# Mutating a minibinder at the strand edge of a cupin protein

The starting design was a 63-residue minibinder that lay against its target, a cupin domain-containing protein from a Betaproteobacteria bacterium, by way of a helix, a short loop and a β-strand.

Target sequence: MSKPKPVRRLVTMDDERGTSRTVEDGPAPDVRTDPARPGFSSTLIWATDRSPARIANRLPAIGDTMAPPPGGSLCRIVALPPDRGRSFIMQKTCTLDFCIVLEGAVTLILDTEEVQLSAGDVVVQRGTRHSWSNRSDRICILAISSHDATEAAHA

Starting binder sequence: MSKELLENFASALDLLEDQHGEAEAEDKNGNKISLEHKKNGILYIDILDKKKGKRKKYKIRLR

Predicted structure:
């Protein structure tokens, strides 16, 4: 598998006079790969360390991690290669995730069903046990915004 | 335990070392590895070797 395609990240801000400007425009620098899954990548777009978000000129300090900061959020572009019959990880995190299929197709695997998704489809993942499987022969691109959450076990 | 299951275990650790949640992987022989990172800061690991009928459990404090 070739190296993942760079994700262009454009960052804007208002200057001191209140005029909007681009302050970064280029390949997003923080890319994670997975040796166990050739072609997989996760590109960090932005993160927040609280809600409401603090608008600042730099990312909060986060490690090389898949988790949002406590009380915050994390936005990533995920390249998901064909799984070629590879077994799955059923997973669940204490997050609320907005997942958007940007390119290709993917299967969302739940305990009770499997859902076929294609470009333009969206998923609201409410801390649900799931897996993603790319059963196609092409790369799937997902945009994922993950938000630190609490479980509503006693609502 | 297969190479594929061990690779999935490594991916699950990567997912859960910095956040609460759970992950489970199974290979074609029915061997399973389950991880749970609970709010108490402990990572629980449950390994089932189906062929040998053996189960091992571990606790690792992460915080």
């Amino acid at each position: 598998m070739s190296k993942p395609k760079p994700v262009r990240r454009l960052v804007t801000m208002d200057d001191e006079r209140g005029t909007s400007r681009t302050v970064e425009d280029g390949p997003a620098p923080d890319v994670r790969t997975d040796p166990a899954r050739p072609g997989f990548s996760s590109t960090l777009i932005w993160a927040t360390d609280r809600s409401p978000a603090r608008i600042a000129n730099r990312l909060p300090a986060i490690g090389d991690t898949m988790a949002p900061p406590p009380g915050g959020s994390l936005c990533r572009i995920v390249a998901l290669p064909p799984d070629r019959g590879r077994s799955f990880i059923m997973q669940k995190t204490c997050t609320l995730d907005f997942c958007i299929v940007l390119e290709g197709a993917v299967t969302l695997i739940l305990d009770t069903e499997e859902v076929q998704l294609s470009a333009g489809d969206v998923v609201v993942q409410r801390g649900t046990r799931h897996s993603w499987s790319n059963r196609s022969d092409r790369i799937c691109i997902l945009a994922i915004s993950s938000h630190d959450a609490t479980e509503a076990a006693h609502a | 335990m297969s190479k594929e299951l061990l690779e999935n275990f490594a991916s699950a650790l990567d997912l859960l070392e910095d956040q609460h949640g759970e992950a489970e992987a199974e290979d074609k022989n029915g061997n399973k590895i389950s991880l749970e990172h609970k709010k108490n800061g402990i990572l629980y690991i449950d390994i089932l070797d189906k062929k040998k009928g053996k189960r091992k459990k571990y606790k690792i404090r992460l915080r």

Every structure described here, and every gain, loss or lack of change in binding, came from computation rather than measurement.

The binder's first strand paired with a strand of the target. Its Glu24 and Glu22 formed backbone hydrogen bonds with the target's Met90 and Lys92, and His20 of the binder loop continued the pattern with the target's Cys94. Binder Glu24 also formed a salt bridge with the target's Arg129.

The binder's helix ran alongside. Its Glu4 and Asn8 hydrogen-bonded to the target's Ser87, and Ser11 to the target's Asp34, while Glu7 and Asp14 formed salt bridges with the target's Arg86 and Arg32, respectively. Farther along, binder Leu15 rested on the target's Gln91 and Thr93, and Gln19 on the target's Ala67 and Thr93.

Each trial introduced one or more mutations into the parent sequence, meaning the best design found up to that point, and was judged against it.

## The paired strand and the helix beside it

In trial 1, E26Q left predicted binding essentially unchanged. Glu26, in the binder's first strand, only grazed the target's Ser87, and glutamine did the same. Removing a charge so peripheral to the interface apparently mattered little, and the starting design remained the parent sequence.

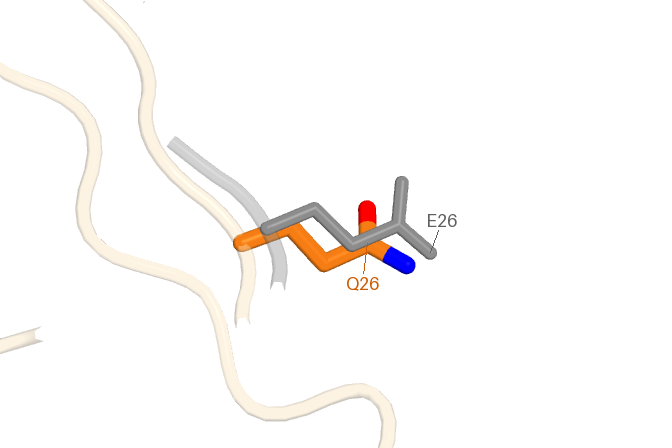
E26Q in close-up, with the old side chain in gray and the new one in orange; target residues, blue in these views, were too distant to be drawn here. These views use one predicted model apiece and draw its polar contacts as dashes; the discussion ignores those that don't recur across predictions.

Trial 2 introduced H20V, and predicted affinity was higher. Both histidine and valine at this loop position made the backbone hydrogen bond to the target's Cys94, so the contacts did not explain the gain. One possibility is that valine, which is β-branched and prefers an extended backbone, helped hold the loop in register with the target strand. H20V was carried forward.

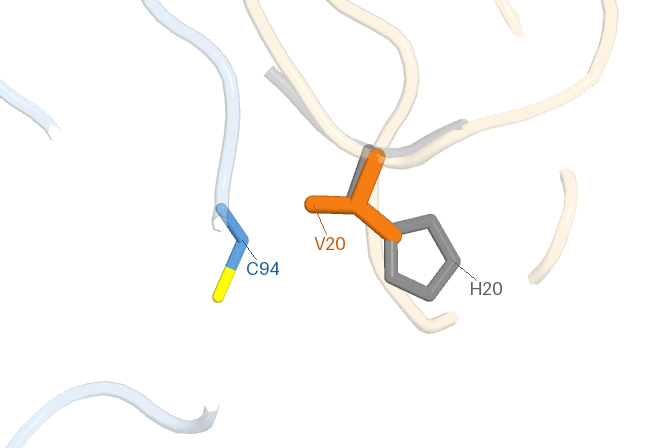
H20V beside the target's Cys94.

E7F, in trial 3, was neither favored nor disfavored by the calculation. In the binder helix, Glu7 had lain against the target's Ala36 and formed a salt bridge with its Arg86. Phenylalanine kept the first contact and gave up the second, suggesting that the ion pair was dispensable. The mutation was not retained.

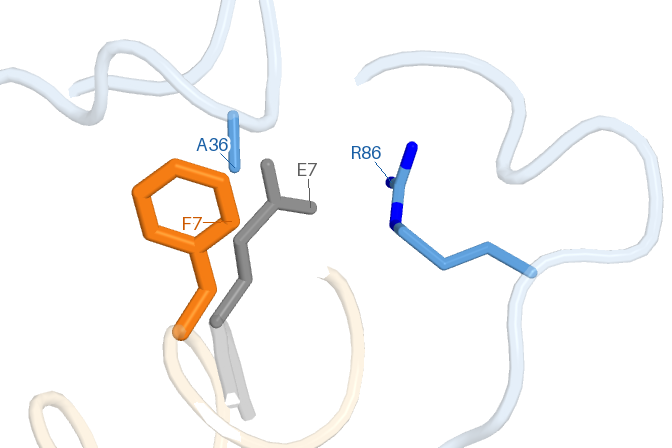
E7F with the target's Ala36 and Arg86.

With D14S in trial 4, predicted affinity stayed about the same. The salt bridge from this helix position to the target's Arg32 became a serine hydrogen bond to the same arginine. A salt bridge between binder Glu22 and the target's Arg129, present in the parent's model, also disappeared. A neutral polar partner seemed adequate for Arg32, but Asp14 stayed in the parent sequence.

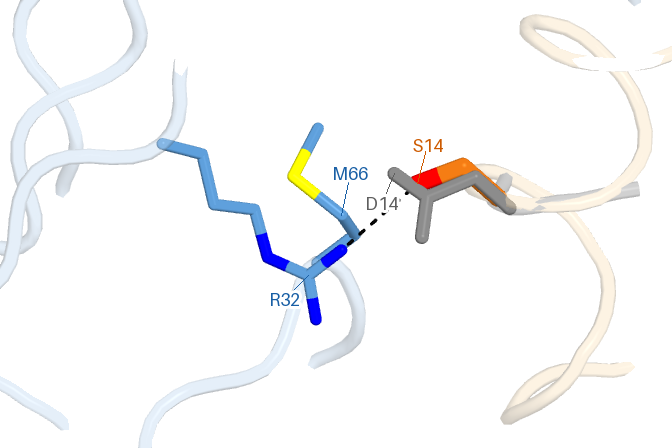
D14S with the target's Arg32 and Met66.

Trial 5 combined G21T/E24W, and predicted binding was much weaker. Gly21, at the start of the binder strand, had lightly touched the target's Lys92 and Thr93, while Glu24 had paired with the target's Met90 and bridged to its Arg129. The variant could not be placed reliably on the target, so its contacts were unknown. Threonine may have crowded a tight spot, or tryptophan may have been a poor substitute for an acid beside arginine. The pair was discarded without separating these possibilities.

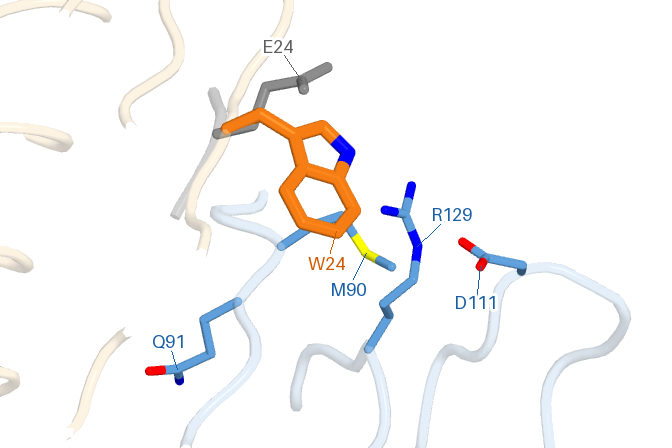
E24W with the target's Met90, Gln91, Asp111 and Arg129.

N8L made no appreciable difference to predicted affinity in trial 6. Asn8 of the helix had hydrogen-bonded to the target's Ser87 and leaned on its Ile89; leucine made nonpolar contact with both. Binder Ala25 also settled against that isoleucine. However, binder Glu4 lost its contact with the target's Arg86 and its hydrogen bond to the Ser87 backbone, and the bridge from binder Glu22 to the target's Arg129 was absent. Added packing may have offset the lost polar contacts. Asn8 was kept.

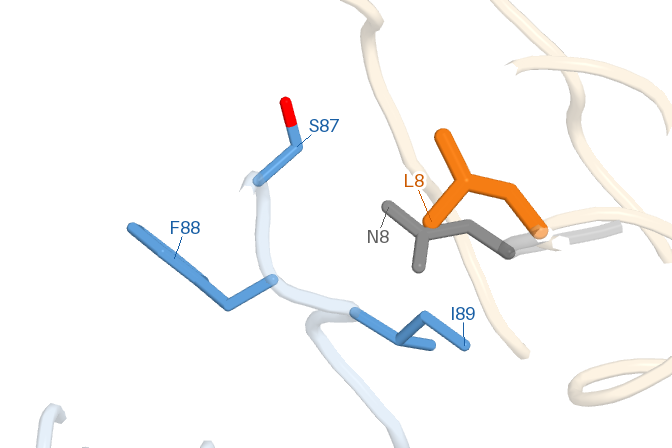
N8L with the target's Ser87, Phe88 and Ile89.

## The strand, the outer loop and the start of the helix

Trial 7, A25M/K39R, gave stronger predicted binding. In the binder strand, Ala25 had only brushed the target's Phe88 and Ile89, whereas the longer methionine lay against Ile89. In an outer binder loop, Lys39 had made no persistent contact, whereas arginine just reached the target's Cys94, Ala149, Thr150 and Glu151. Binder Asn8 also shifted its hydrogen bond to the backbone of the target's Ser87. Better cover of a hydrophobic side chain and a basic group near an acidic stretch were both plausible benefits, and neither mutation could be credited alone. Both entered the parent sequence.

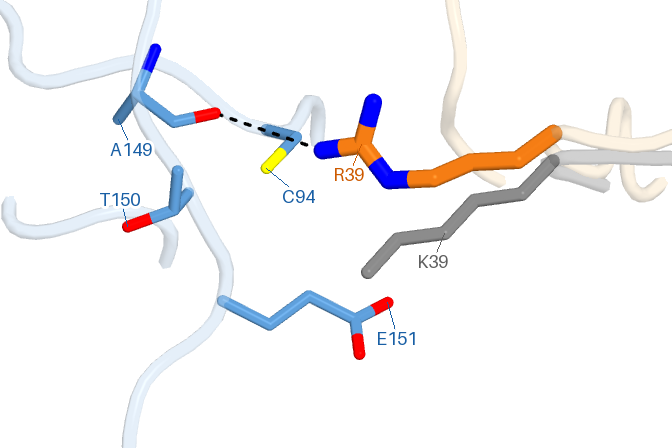
K39R with the target's Cys94, Ala149, Thr150 and Glu151.

The helix mutations E4K/S11D lowered predicted affinity in trial 8. Glu4 had rested on the target's Arg86 and Ser87 and hydrogen-bonded to the Ser87 backbone, but lysine kept only a glancing contact with the arginine. Asp11, replacing a serine that made light contacts in this parent, gained a salt bridge to the target's Arg37 while sitting close to its Asp34. Binder Asn8 also lost a hydrogen bond to the target's Arg86. Each mutation brought like charges together, so either could have contributed, and neither was kept.

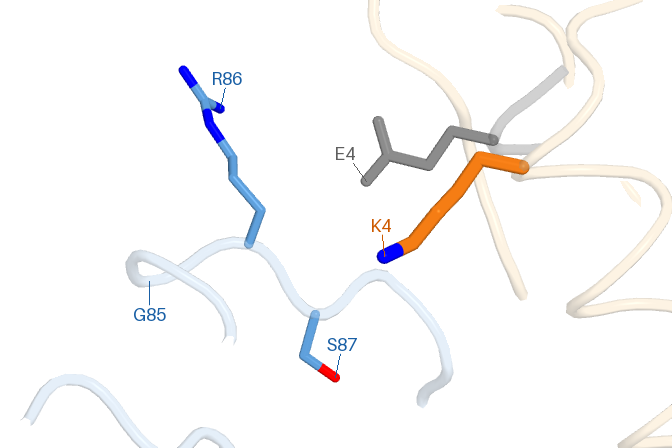
E4K with the target's Gly85, Arg86 and Ser87.

In trial 9, A23H/E24I was strongly disfavored by the calculation. Binder Ala23 had sat lightly against the target's Ile89, Met90 and Gln91, next to Glu24 in the middle of the strand pairing. No dependable model of the new complex emerged. As in trial 5, the acid facing the target's Arg129 had been removed, but again alongside another change, and a bulky histidine could itself have disturbed the pairing. The parent sequence stood.

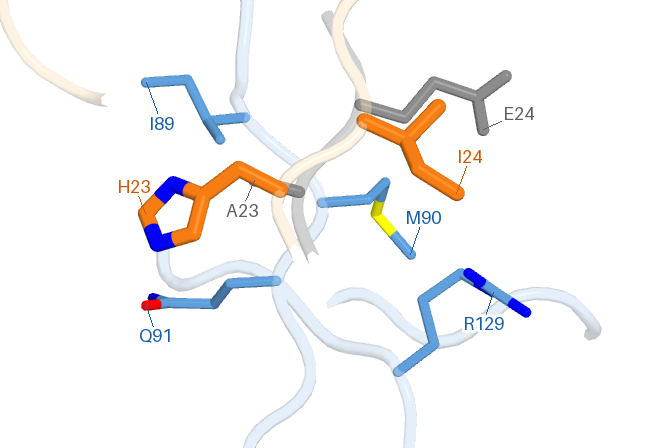
A23H/E24I with the target's Ile89, Met90, Gln91 and Arg129.

Predicted binding was weaker for D27V/R39Y in trial 10. Valine gave up the faint contact that Asp27, in the binder strand, had made with the target's Ser87. Tyr39 skimmed the same target residues as Arg39 had, from Ala149 to Glu151 along with Cys94. These small differences explained little, although losing a positive charge near the target's Glu151 may have played a part. The pair was dropped.

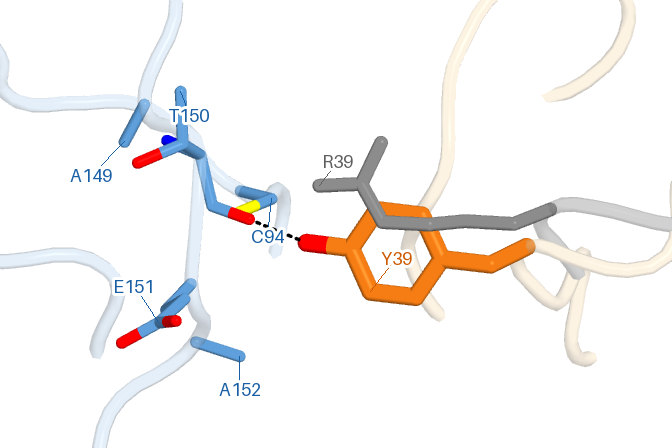
R39Y with the target's Cys94, Ala149, Thr150, Glu151 and Ala152.

Trial 11 placed A23I/D27F in the binder strand, and predicted affinity fell. The larger side chains made fuller contact than their predecessors, Ile23 with the target's Gln91 and Phe27 with its Ser87. Binder Glu26 gained backbone pairing with the target's Phe88, and binder Glu7 met the target's Pro35. Meanwhile, binder Glu4 lost its hold on the target's Arg86 and Ser87. Extra bulk on the strand may have displaced the start of the helix, at a cost greater than the new contacts repaid. Neither mutation was adopted.

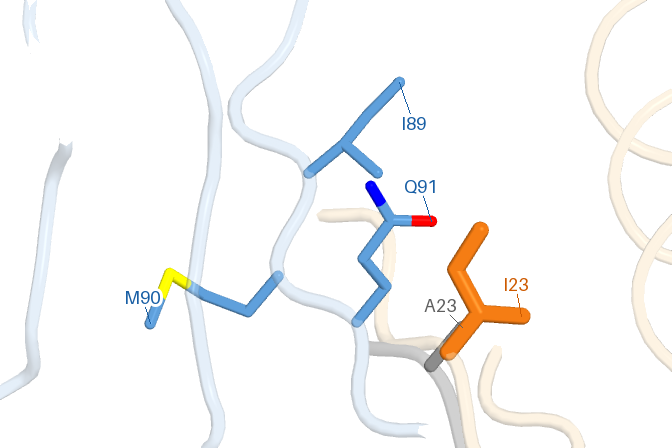
A23I with the target's Ile89, Met90 and Gln91.

For N8L/E22K, in trial 12, predicted binding was far weaker. Binder Asn8 had hydrogen-bonded to the target's Arg86 and Ser87, and binder Glu22 had paired with the target's Lys92 and lain along it. The variant's position on the target was too uncertain to interpret. Because N8L alone had been neutral, albeit in an earlier parent, suspicion fell mainly on E22K, which would put a positive charge near the target's Lys92 and Arg129. The variant was set aside.

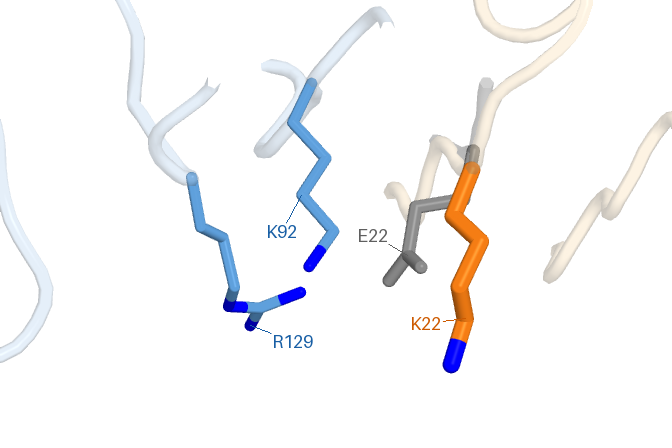
E22K with the target's Lys92 and Arg129, the variant being superimposed on the earlier design's pose.

## The end of the helix and its adjoining loop

L16P/Q19Y sharply reduced predicted affinity in trial 13. Leu16 of the binder helix had been in marginal contact with the target's Lys92 and Thr93, and Gln19 of the loop had rested on the target's Ala67 and Thr93. The calculation found no trustworthy arrangement for this variant. Proline lacks the backbone amide hydrogen needed within a helix, making it a likely cause, but tyrosine was not tested separately. Neither change was carried forward.

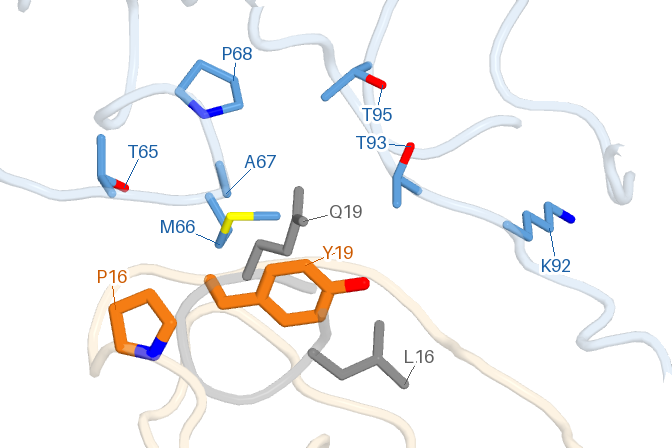
L16P/Q19Y with the target's Thr65, Met66, Ala67, Pro68, Lys92, Thr93 and Thr95.

Trial 14 tested Q19F, and predicted binding was stronger. Phenylalanine kept glutamine's contacts with the target's Ala67 and Thr93 and extended to its Met66, Pro68, Arg76 and Thr95. Binder Asp18 gained a salt bridge to the target's Arg32 and a hydrogen bond to the Met66 backbone, although binder Leu15 lost contact with the target's Thr93. The flat, nonpolar ring probably filled this largely uncharged patch better than an amide could. Q19F joined the parent sequence.

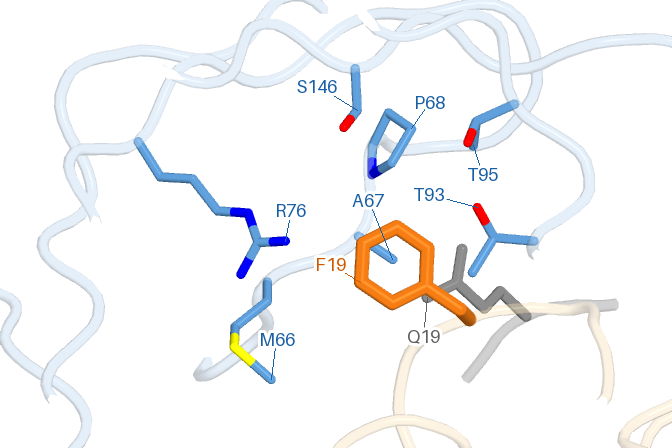
Q19F with the target's Met66, Ala67, Pro68, Arg76, Thr93, Thr95 and Ser146.

Predicted affinity held steady with E7L in trial 15. Leucine lay against the target's Ala36 just as glutamate had, while binder Phe19 lost its contact with the target's Arg76. Together with E7F, this suggested that helix position 7 was fairly indifferent to side-chain chemistry. Glu7 remained.

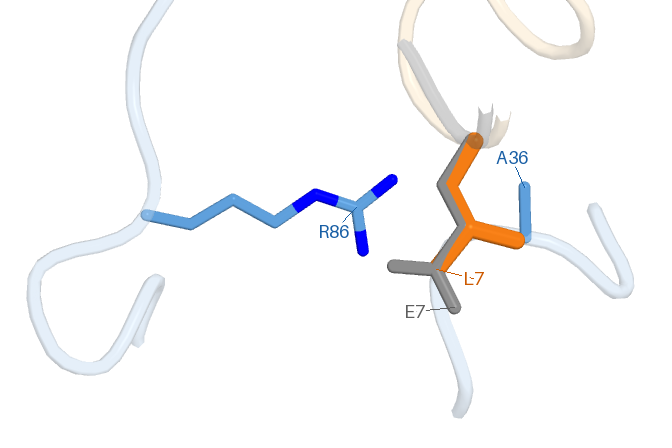
E7L with the target's Ala36 and Arg86.

The calculation favored D14Q/L16M in trial 16. Gln14 exchanged aspartate's salt bridge with the target's Arg32 for a hydrogen bond, lay along that arginine, and reached the backbone of the target's Thr33. Met16 brushed the target's Lys92 and Thr93, where leucine had made no lasting contact in this parent. Binder Phe19 again drew away from the target's Arg76. Since serine at position 14 had been neutral, glutamine's reach may have mattered more than the loss of charge, though methionine's share could not be separated. Both helix mutations were carried forward.

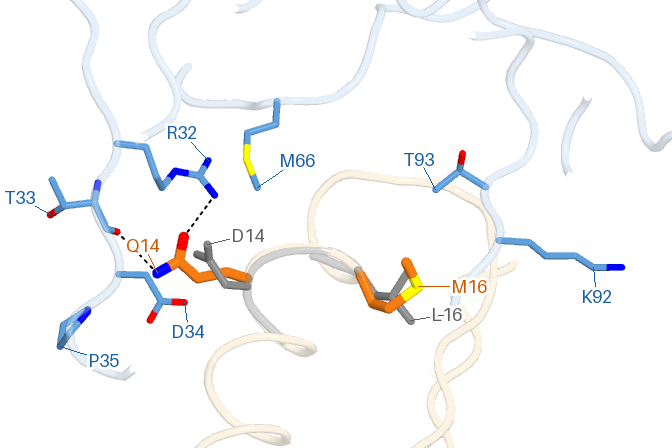
D14Q/L16M with the target's Arg32, Thr33, Asp34, Pro35, Met66, Lys92 and Thr93.

In trial 17, F19R led to weaker predicted binding. Arginine still touched the target's Met66, Ala67 and Thr93 and added a hydrogen bond to its Gln91, but left Pro68 and Thr95 uncovered. Nearby contacts rearranged: binder Glu17 gained a salt bridge with the target's Arg32, while binder Gln14 and Leu15 lost their packing against the target's Arg32 and Gln91, respectively. A flexible, charged side chain seemed to suit the patch less well than a ring, and Phe19 was retained.

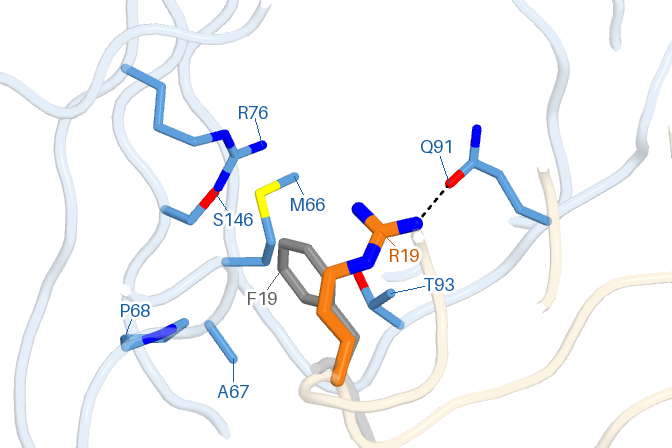
F19R with the target's Met66, Ala67, Pro68, Arg76, Gln91, Thr93 and Ser146.

## The strand near the target's Ile89

M25Y, in trial 18, was disfavored by the calculation. Met25 made only light contact with the target's Phe88 and Ile89 in this parent, whereas tyrosine pressed against its Ser87 and Ile89. At the same time, binder Glu4 and Asn8 lost their hydrogen bonds to the Ser87 backbone. The rigid ring appeared to compete with the binder's own helix for this part of the target, echoing trial 11. Met25 was kept.

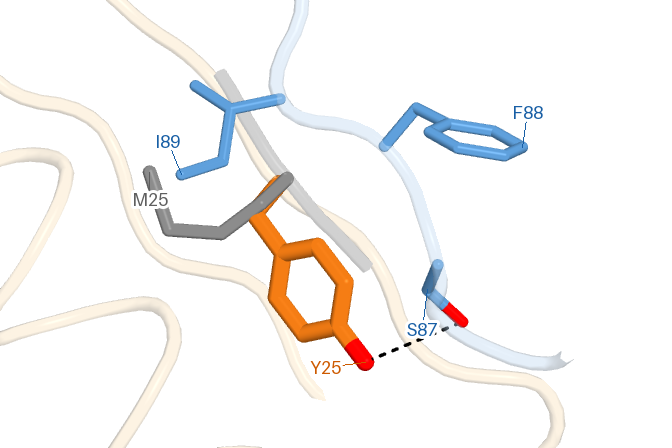
M25Y with the target's Ser87, Phe88 and Ile89.

Trial 19 combined A23S/M25Y, and predicted affinity was much lower. Tyr25 again lay against the target's Ser87 and Ile89, while binder Glu4 lost its packing with the target's Arg86 and Ser87, and binder Asn8 its bond to the Ser87 backbone. Ser23 made the same slight contacts as alanine with the target's Ile89, Met90 and Gln91. Comparison with M25Y alone implied a further penalty from serine, which the contacts did not explain; an unsatisfied hydroxyl was one possibility. The pair was not retained.

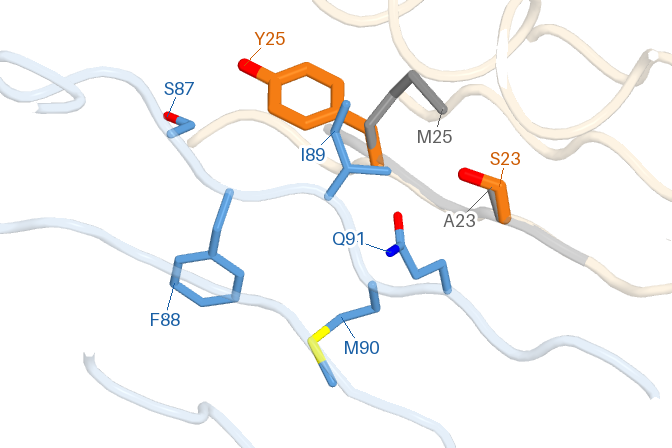
A23S/M25Y with the target's Ser87, Phe88, Ile89, Met90 and Gln91.

## The resulting interface

The best design was the one from trial 16, carrying D14Q/L16M/Q19F/H20V/A25M/K39R. Its predicted binding was much stronger than that of the starting design, and its interface was modelled with confidence.

Final binder sequence: MSKELLENFASALQLMEDFVGEAEMEDKNGNKISLEHKRNGILYIDILDKKKGKRKKYKIRLR

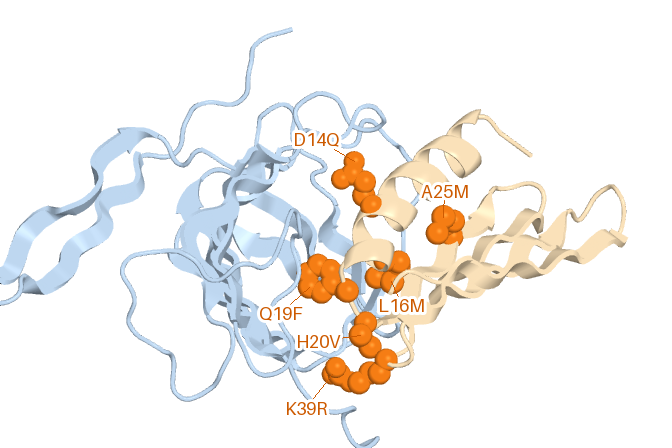
The whole final complex, with the target in pale blue, the binder in pale orange and the side chains that differ from the start as orange spheres.

The predictions favored a binder that preserved backbone pairing with the target's Met90, Lys92 and Cys94, through binder positions 24, 22 and 20. Valine was preferred to histidine at 20. Glutamates at 22 and 24 suited the target's nearby Lys92 and Arg129, and a small alanine suited 23, although these positions were changed only in combinations. The clearest side-chain preference was for phenylalanine at 19, covering the target's Met66, Ala67, Pro68, Thr93 and Thr95.

Along the helix, the favored design held the target's Arg86 and Ser87 with Glu4 and Asn8, its Asp34 with Ser11, its Gln91 with Leu15, and its Arg32 with Gln14 and Asp18. Flexible methionines at 16 and 25 were accepted as members of favored pairs, as was Arg39, which in the final model formed a salt bridge with the target's Asp148. Binder positions 7 and 26 tolerated the substitutions tried.

The calculations argued against arginine at 19 and tyrosine at 25 and, less directly, against proline within the helix, like charges facing the target's Arg86, Asp34 or Lys92, and bulky strand residues that gained contacts at the expense of the helix's hold on the target's Ser87.